Client: The target is a bacterial MerR family transcriptional regulator, with this sequence: MRGKRFLLARIREEEERQLALGELARLAETTEAMVREYCEMGLLGEEVREIGPDIRFDEGALFLVRRIEQLRIEYGVSASGAGLVLDLAARVEELEQEIRSLREALGR

The starting minibinder is: VEEELRRGRTRMLIMLQRLYEKFRRAAEEGRGPSEEDLELFARLFLGIMEYLEEEVEELRRELRRRR

Computed backbone of the complex, before any changes:
Amino acid sequence: MRGKRFLLARIREEEERQLALGELARLAETTEAMVREYCEMGLLGEEVREIGPDIRFDEGALFLVRRIEQLRIEYGVSASGAGLVLDLAARVEELEQEIRSLREALGR
Amino acid sequence: VEEELRRGRTRMLIMLQRLYEKFRRAAEEGRGPSEEDLELFARLFLGIMEYLEEEVEELRRELRRRR
């Protein structure tokens, strides 16, 4: 009876999981205050910049918080510095994908 | 001209990789990145984004001309 009723269901629905603020902080091994700061800075997206009492986060948000924590702890950058790096890298990847698409359309 | 722009982008990427390794080594020694290195890092990223945005616009113009 211990844990079986949740484990398999959680595994199958992992990508659709809705996390409360406290759950997100615990899973990312940080604090609610840190996650709140990341939200206010816009690091987790504009939809969650201002946290209401019923805010929910998905697996994408968990991934981002873990990456921010990794950059902050392992490389000594500030939270804002980590956010800048991640934002710039995402923009570069998006533009490179657009270029590949356009080149395919042009036969180049 | 197009070769020059491509080589400039490659040089910026190499410089970013060198800064990344410098940051990693500094962190292993308990130090954070210097303000000068962070500023250079940001400038290189912005330069790469500007280059990529210009390439997107040129490709879009070419696609419109083919119609």
């Amino acid at each position: 009876m211990r844990g079986k009723r949740f484990l398999l269901a959680r595994i199958r629905e992992e990508e659709e999981r809705q996390l409360a603020l406290g759950e997100l902080a615990r899973l990312a091994e940080t604090t609610e205050a840190m996650v709140r700061e990341y939200c206010e800075m816009g690091l987790l997206g504009e939809e969650v910049r201002e946290i209401g009492p019923d805010i929910r986060f998905d697996e994408g948000a968990l991934f981002l918080v873990r990456r921010i924590e990794q950059l902050r702890i392992e490389y000594g950058v500030s939270a804002s510095g980590a956010g800048l790096v991640l934002d710039l890298a995402a923009r570069v990847e998006e533009l490179e994908q657009e270029i590949r698409s356009l080149r395919e359309a042009l036969g180049r | 001209v197009e070769e020059e722009l491509r080589r400039g982008r490659t040089r910026m990427l190499i410089m970013l990789q060198r800064l990344y390794e410098k940051f990693r080594r500094a962190a292993e020694e308990g130090r954070g990145p210097s303000e000068e290195d962070l500023e250079l890092f940001a400038r290189l990223f912005l330069g790469i984004m500007e280059y990529l945005e210009e390439e997107v616009e040129e490709l879009r113009r070419e696609l419109r001309r083919r119609r």

Consultant: All structures and changes in binding here are computed, not measured.

Client: How does the binder fare with p.Tyr20Arg/p.Glu53Ser/p.Val56Tyr/p.Leu59Ile?

Consultant: In its first helix, Tyr20 hydrogen-bonds to target Tyr75. In its second, Glu53 forms a salt bridge with target Arg91, Val56 meets target Glu98 and Ile99, and Leu59 sits among target Ile99, Leu102, Arg103 and Leu106. The variant ranks lower, so the starting design remains the template, meaning the best design so far. No reliable bound structure emerges, and the loss cannot be assigned to one edit.

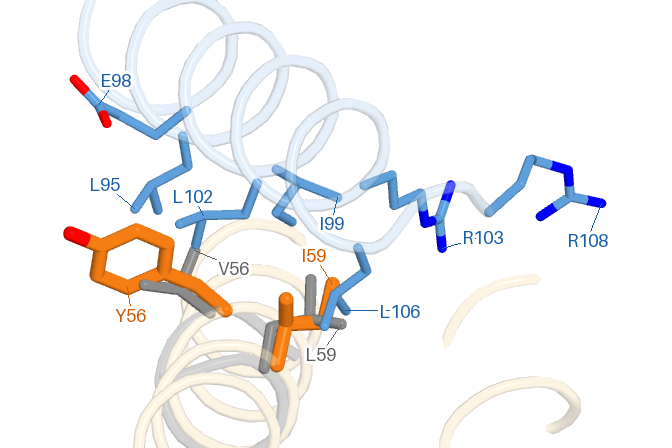
The edits p.Val56Tyr/p.Leu59Ile, with old side chains in gray, new ones in orange, and target residues including Glu98, Ile99 and Leu102 in blue. Only one of the repeated predictions is pictured each time, with dashes for its possible hydrogen bonds; only those that persist from model to model count as bonds in the text.

Client: What about p.Leu52Phe/p.Glu53Lys, in the second helix?

Consultant: Leu52 lies against target Val92, Leu95, Glu96 and Ile99, beside the bridge from Glu53 to target Arg91. This variant is expected to be a weaker binder. Its placement is uncertain, but lysine may repel the arginine, and the rigid phenyl ring may fit poorly.

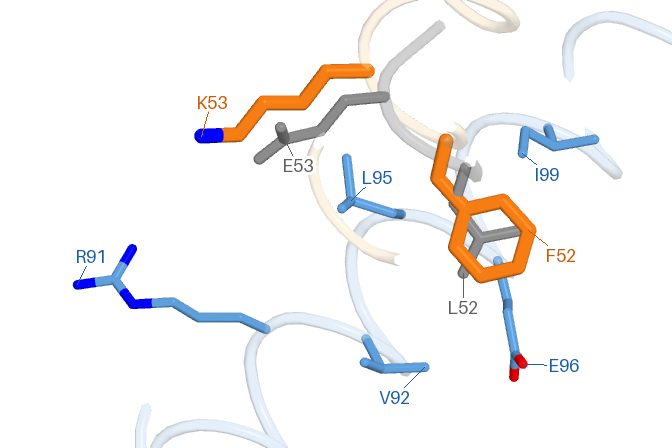
The edits p.Leu52Phe/p.Glu53Lys beside target Arg91, Val92 and Leu95.

Client: And p.Leu59Ile alone, at the leucine reaching target Ile99, Leu102, Arg103 and Leu106?

Consultant: It ranks lower, with no dependable model of the complex. Isoleucine is about as hydrophobic as leucine but branches nearer the backbone, so shape probably matters here, at least in this template.

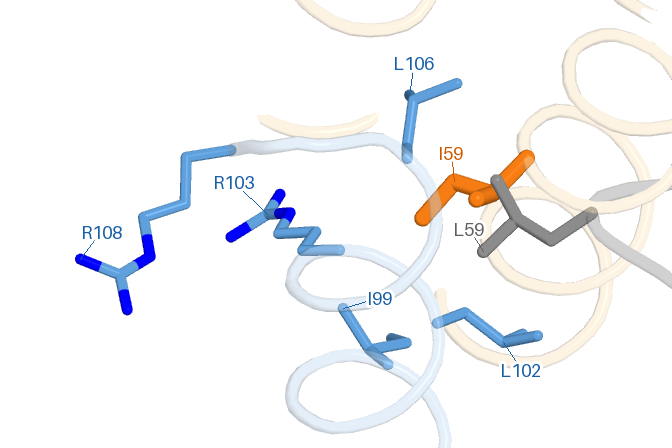
The edit p.Leu59Ile among target Ile99, Leu102, Arg103 and Leu106.

Client: What happens with p.Pro33Gln/p.Val56Met/p.Leu59Tyr/p.Glu62Ser?

Consultant: Pro33, in the binder's loop, touches target Val77. Val56 and Leu59 share target Ile99, while Glu62 rests on target Leu106 and pairs with Arg108. Weaker binding is expected, and the template stays. The new contacts are unclear, though serine cannot keep a salt bridge, and the larger residues at 56 and 59 might crowd the target helix.

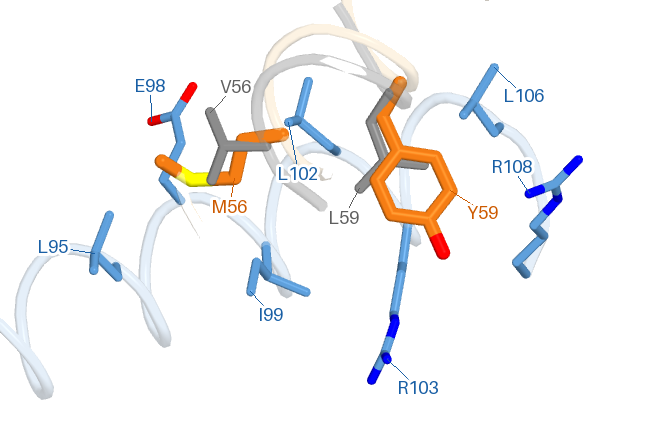
The edits p.Val56Met/p.Leu59Tyr near target Glu98, Ile99, Leu102 and Leu106.

Client: How does p.Leu38Phe/p.Leu52Ala compare?

Consultant: Leu38, early in the second helix, has no stable partner, whereas Leu52 touches target Val92, Leu95, Glu96 and Ile99. The variant ranks higher and becomes the template. Phe38 reaches target Val77, Gly81 and Val85, and Ala52 keeps only Leu95. Elsewhere, binder Glu2 gains a bridge to target Arg108, and binder Phe45 trades target Val92 for Val85. The new ring plausibly fills space over the glycine, which has no side chain, while alanine may let the helices settle differently. Neither edit can be credited alone.

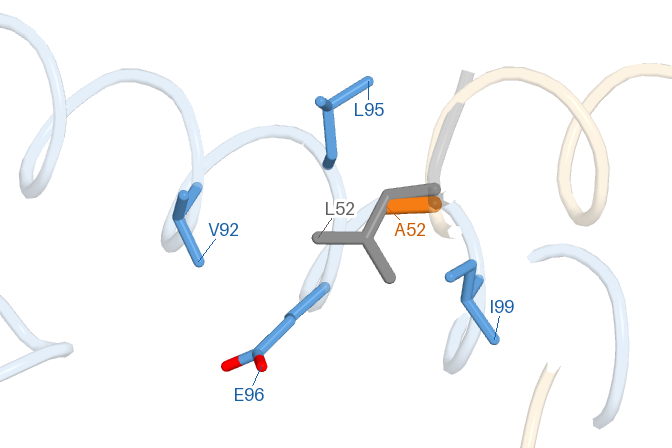
The edit p.Leu52Ala facing target Val92, Leu95, Glu96 and Ile99.

Client: What does p.Leu59Ala/p.Glu62Arg do?

Consultant: Leu59 still covers the target patch from Ile99 to Leu106, and Glu62 pairs with target Arg108. This variant ranks far lower and cannot be placed with confidence. Alanine probably leaves the hydrophobic patch poorly covered, while arginine would turn an attraction into a repulsion.

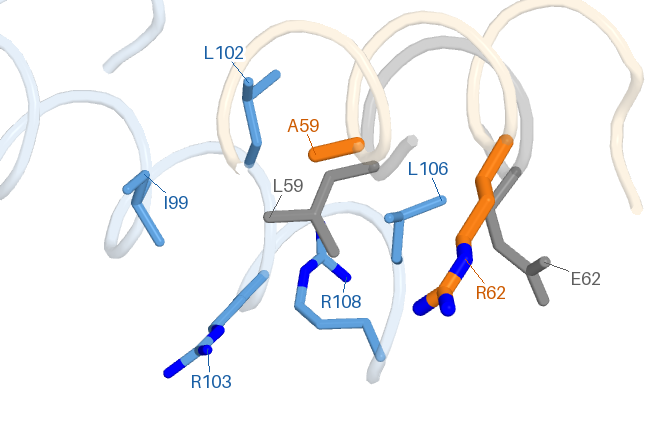
The edits p.Leu59Ala/p.Glu62Arg near target Leu102, Leu106 and Arg108.

Client: And p.Ala27Val/p.Met49Ile?

Consultant: Ala27, in the first helix, touches target Tyr75, and Met49, in the second, touches target Arg91. The result is expected to be a stronger binder, so both edits enter the template. Val27 meets target Glu74 as well as Tyr75, and Ile49 nestles among target Leu88, Arg91, Val92 and Leu95. Binder Phe38 also picks up target Leu84. A compact, branched side chain may fill the largely hydrophobic site at 49 better than flexible methionine, though valine could share the credit.

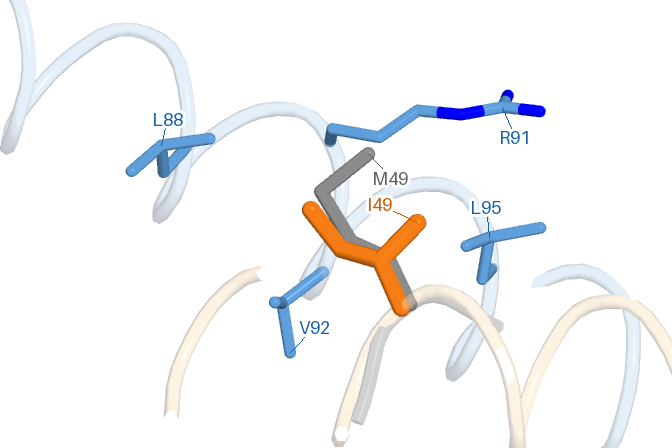
The edit p.Met49Ile among target Leu88, Arg91, Val92 and Leu95.

Client: What about p.Leu63Ile, toward the end of the second helix?

Consultant: Leu63 leans on target Ala105 and Leu106. The ranking is essentially unchanged, and the edit is not kept. Ile63 touches target Leu102 and Leu106, apparently exchanging one hydrophobic contact for a comparable one.

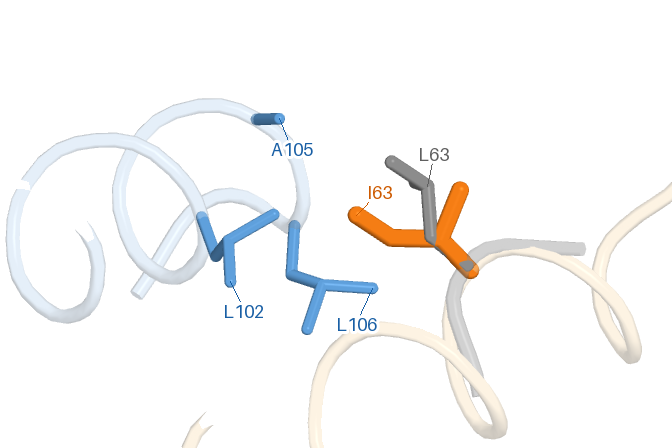
The edit p.Leu63Ile beside target Leu102, Ala105 and Leu106.

Client: How does p.Ala42Ser/p.Phe45His/p.Leu46Asp/p.Glu55Asp fare?

Consultant: All lie in the second helix. Ala42 grazes target Leu84 and Leu88, Phe45 covers target Val85, Leu88, Ala89 and Val92, and Leu46 also meets Leu88. Glu55 touches target Ile99 and bridges to Arg103. A much weaker binder is expected, with no trustworthy bound arrangement. Burying polar groups against hydrocarbon costs them their water without offering replacement hydrogen bonds, which is a likely cause. Aspartate also tends to destabilize helices.

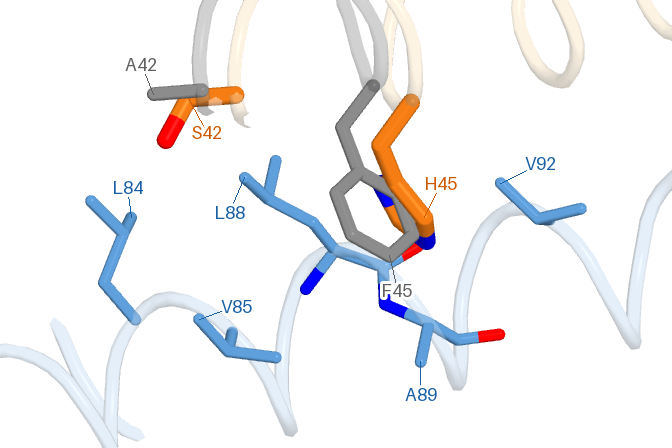
The edits p.Ala42Ser/p.Phe45His, with the variant overlaid on the template's pose, near target Leu84, Val85, Leu88 and Val92.

Client: What comes of p.Val27Trp/p.Arg66Ile?

Consultant: Val27 contacts target Glu74 and Tyr75. Arg66, near the binder's end, lies against target Leu106 and hydrogen-bonds to its backbone. The variant ranks lower. Trp27 adds target Ile73 and a hydrogen bond to the Glu74 backbone, but Ile66 hardly reaches target Leu106. Binder Phe23, Pro33 and Phe38 lose target Tyr75, Gly76 and Leu84, respectively. The bulky indole may gain its contacts at its neighbors' expense, although the two edits are not separated.

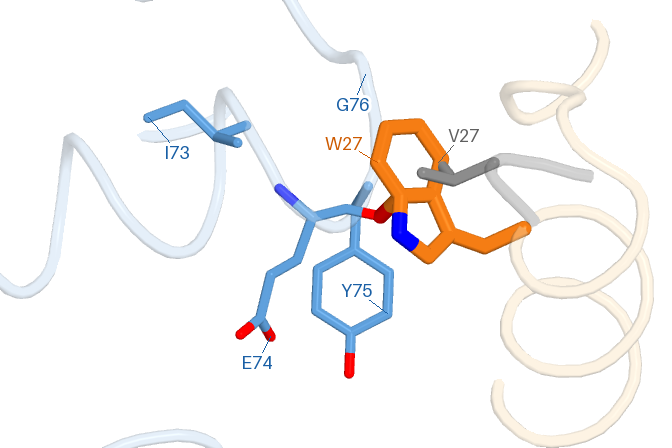
The edit p.Val27Trp beside target Ile73, Glu74, Tyr75 and Gly76.

Client: And p.Arg66Gln, at that same arginine bonded to the backbone of target Leu106?

Consultant: It ranks level with the template, which stays. Gln66 touches target Leu106 without the hydrogen bond, and binder Arg24 gains a bridge to target Glu74. The backbone bond seems dispensable, or at least easily offset.

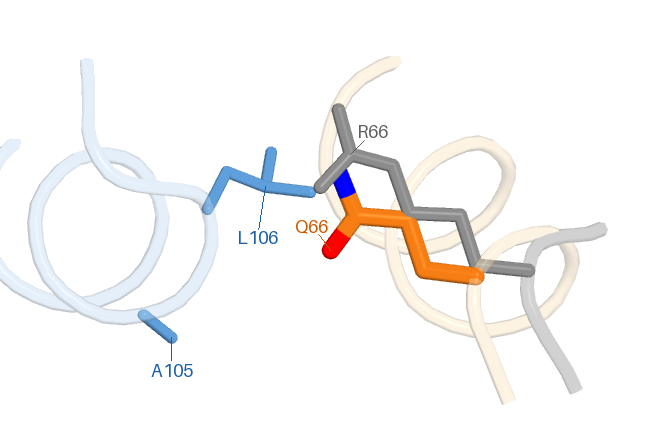
The edit p.Arg66Gln near target Ala105 and Leu106.

Client: What about p.Glu2Ile, at the start of the first helix?

Consultant: Glu2 pairs with target Arg103 and Arg108. Predicted binding is about the same, so glutamate remains. Ile2 only brushes target Arg103, and binder Glu62 also loses its bridge to target Arg108. These pairs may add little because water competes for the charges.

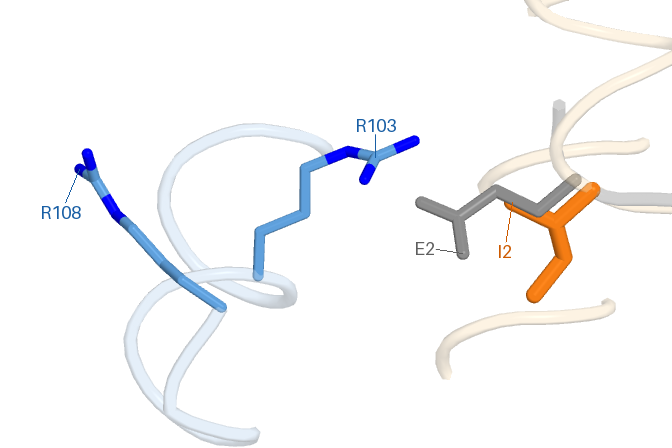
The edit p.Glu2Ile near target Arg103 and Arg108.

Client: How does p.Leu63Trp compare, at the leucine on target Ala105 and Leu106?

Consultant: Its rank is similar, and the template is retained. Trp63 contacts only target Leu106, while binder Val56 loses target Leu102. This peripheral position appears to accept different hydrophobic shapes without rewarding bulk.

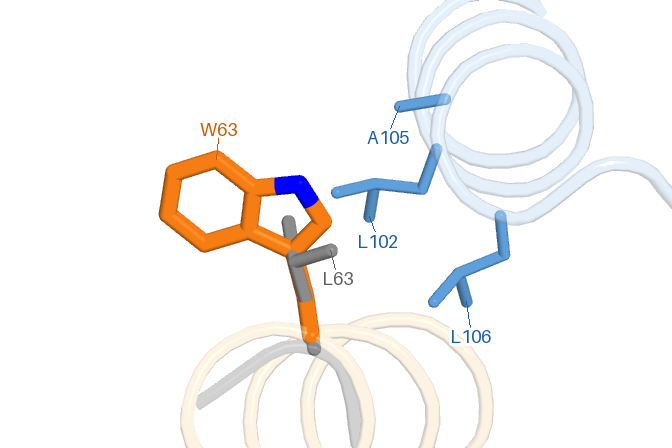
The edit p.Leu63Trp beside target Leu102, Ala105 and Leu106.

Client: What happens with p.Arg24Lys/p.Leu59Ile?

Consultant: Arg24, in the first helix, skims target Glu74 and Tyr75, and Leu59 meets target Ile99, Leu102, Arg103 and Leu106. No real change in binding is expected, and neither edit is kept. Lys24 settles against target Tyr75, Ile59 retains only target Leu102, and the bridges to target Arg108 disappear. The contacts do not explain the tie. Lysine may compensate, or this template may tolerate isoleucine better than the starting design does.

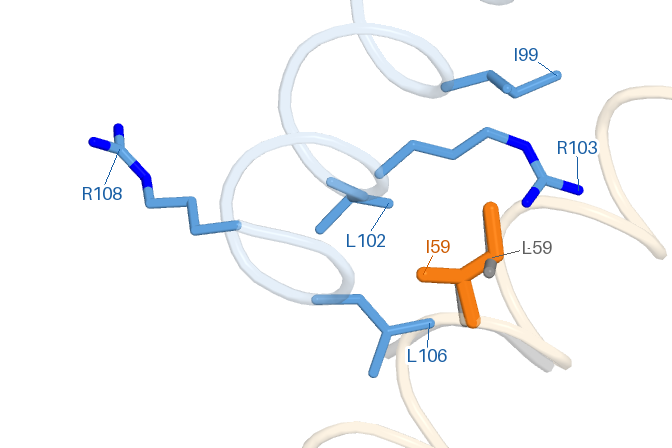
The edit p.Leu59Ile facing target Ile99, Leu102, Arg103 and Leu106.

Client: And p.Arg9Asp/p.Phe38Ile/p.Phe45Trp/p.Ala52Leu?

Consultant: Arg9, in the first helix, sits near the like charge of target Arg103. Phe38 covers target Val77, Gly81, Leu84 and Val85, Phe45 spans target Val85 to Val92, and Ala52 touches target Leu95. The variant ranks about equally and is not adopted. Asp9 and Ile38 have no lasting partners, Trp45 keeps target Leu88, Ala89 and Val92, and Leu52 reaches target Val92, Leu95 and Ile99. Reduced repulsion and added packing at 52 may balance the losses at 38, so position 52 evidently need not be small.

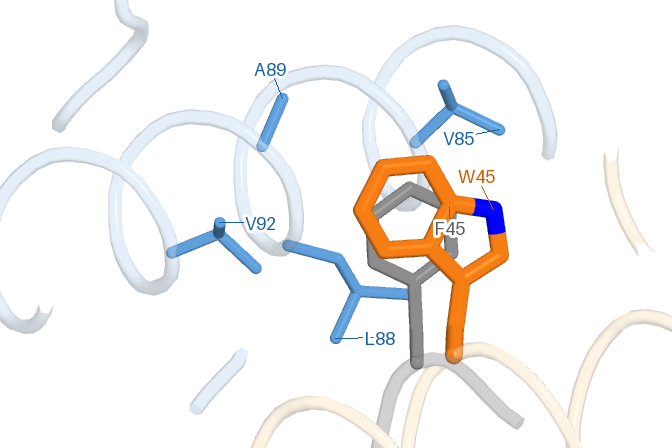
The edit p.Phe45Trp against target Val85, Leu88, Ala89 and Val92.

Client: What does p.Leu13Lys do?

Consultant: Leu13, in the first helix, makes no consistent contact with the target. This variant is expected to be a stronger binder and becomes the template. Lys13 forms a salt bridge with target Glu96, although binder Leu46 loses target Leu88. The gain belongs to this single edit, probably because a long, positive side chain reaches an acidic partner that leucine cannot use.

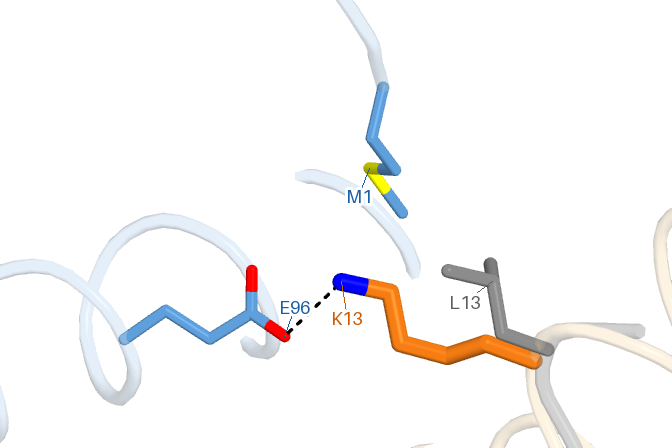
The edit p.Leu13Lys with target Met1 and Glu96.

Client: How about p.Val56Ile/p.Leu59Ile?

Consultant: Val56 touches target Glu98, Ile99 and Leu102, and Leu59 spans target Ile99 to Leu106. The ranking holds steady, as does the template. Ile56 adds target Leu95, while Ile59 keeps target Leu102 and Arg103 but gives up Ile99 and Leu106. Extra packing at one position may offset the loss at the other.

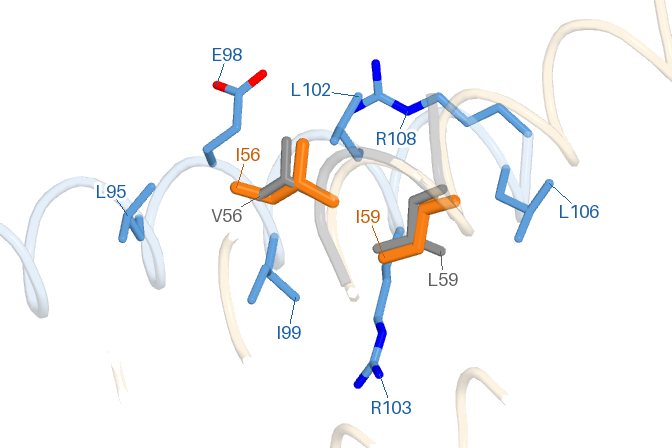
The edits p.Val56Ile/p.Leu59Ile along target Leu95, Ile99, Leu102 and Arg103.

Client: And p.Tyr20Met/p.Arg24Ala/p.Ala42Val/p.Arg60Asn?

Consultant: Tyr20 and Arg24 both lie against target Tyr75, the arginine also hydrogen-bonding to it. Ala42 just reaches target Leu84 and Leu88, while Arg60 bridges to target Glu98 and touches Leu102. The variant ranks higher, and all four edits are kept. Met20 and Ala24 still contact target Tyr75, Val42 rests on target Leu84, and Asn60 keeps target Leu102. The hydrogen bond and bridge are gone, and binder Phe38 and Phe45 lose target Leu84 and Val92, respectively. A better hydrophobic fit is possible, but the contacts give no clear explanation and no edit is isolated.

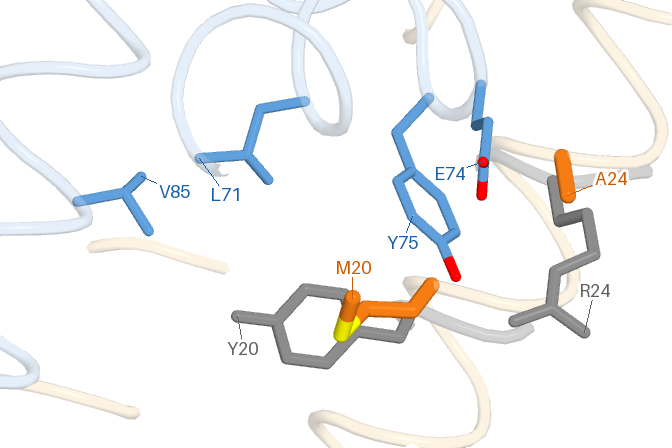
The edits p.Tyr20Met/p.Arg24Ala near target Leu71, Glu74, Tyr75 and Val85.

Client: Which design is best overall?

Consultant: That one, which is expected to be a far stronger binder than the start. It carries p.Leu13Lys/p.Tyr20Met/p.Arg24Ala/p.Ala27Val/p.Leu38Phe/p.Ala42Val/p.Met49Ile/p.Leu52Ala/p.Arg60Asn, giving: VEEELRRGRTRMKIMLQRLMEKFARAVEEGRGPSEEDFELFVRLFLGIIEYAEEEVEELNRELRRRR

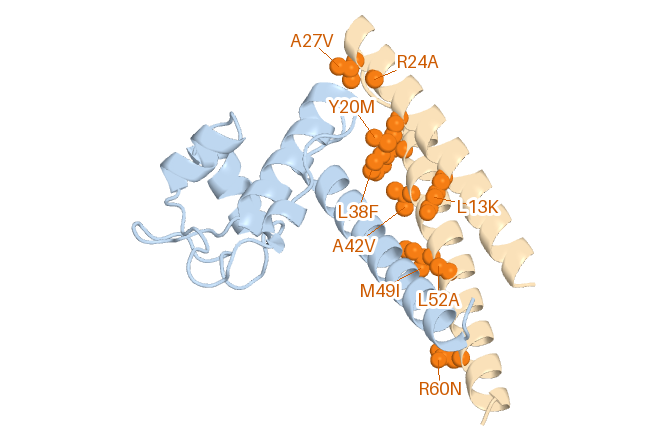
The whole final complex, with the target in pale blue, the binder in pale orange, and side chains that differ from the start as orange spheres.

Client: So what does this target want from a binder?

Consultant: The predictions favor a continuous hydrophobic stripe along the binder's second helix: aromatic Phe38 over target Val77, Gly81 and Val85, Phe41 and Phe45 around target Val85, branched Ile49 between target Leu88 and Leu95, and Val56 and Leu59 against target Ile99 and Leu102. No variant replacing Leu59 ranks higher. On the first helix, they favor nonpolar residues at 20, 23, 24 and 27 around target Tyr75, and a positive side chain at 13 facing target Glu96. Binder Glu53 and Glu62 remain paired with target Arg91 and Arg108, though their separate worth is unknown, while positions 2, 63 and 66 tolerate some change.

The warnings come from combined edits and are less certain. The predictions disfavor polar residues across binder positions 42, 45 and 46, positive charges at 53 or 62, alanine or tyrosine at 59, and large rings at 27, 52 or 56.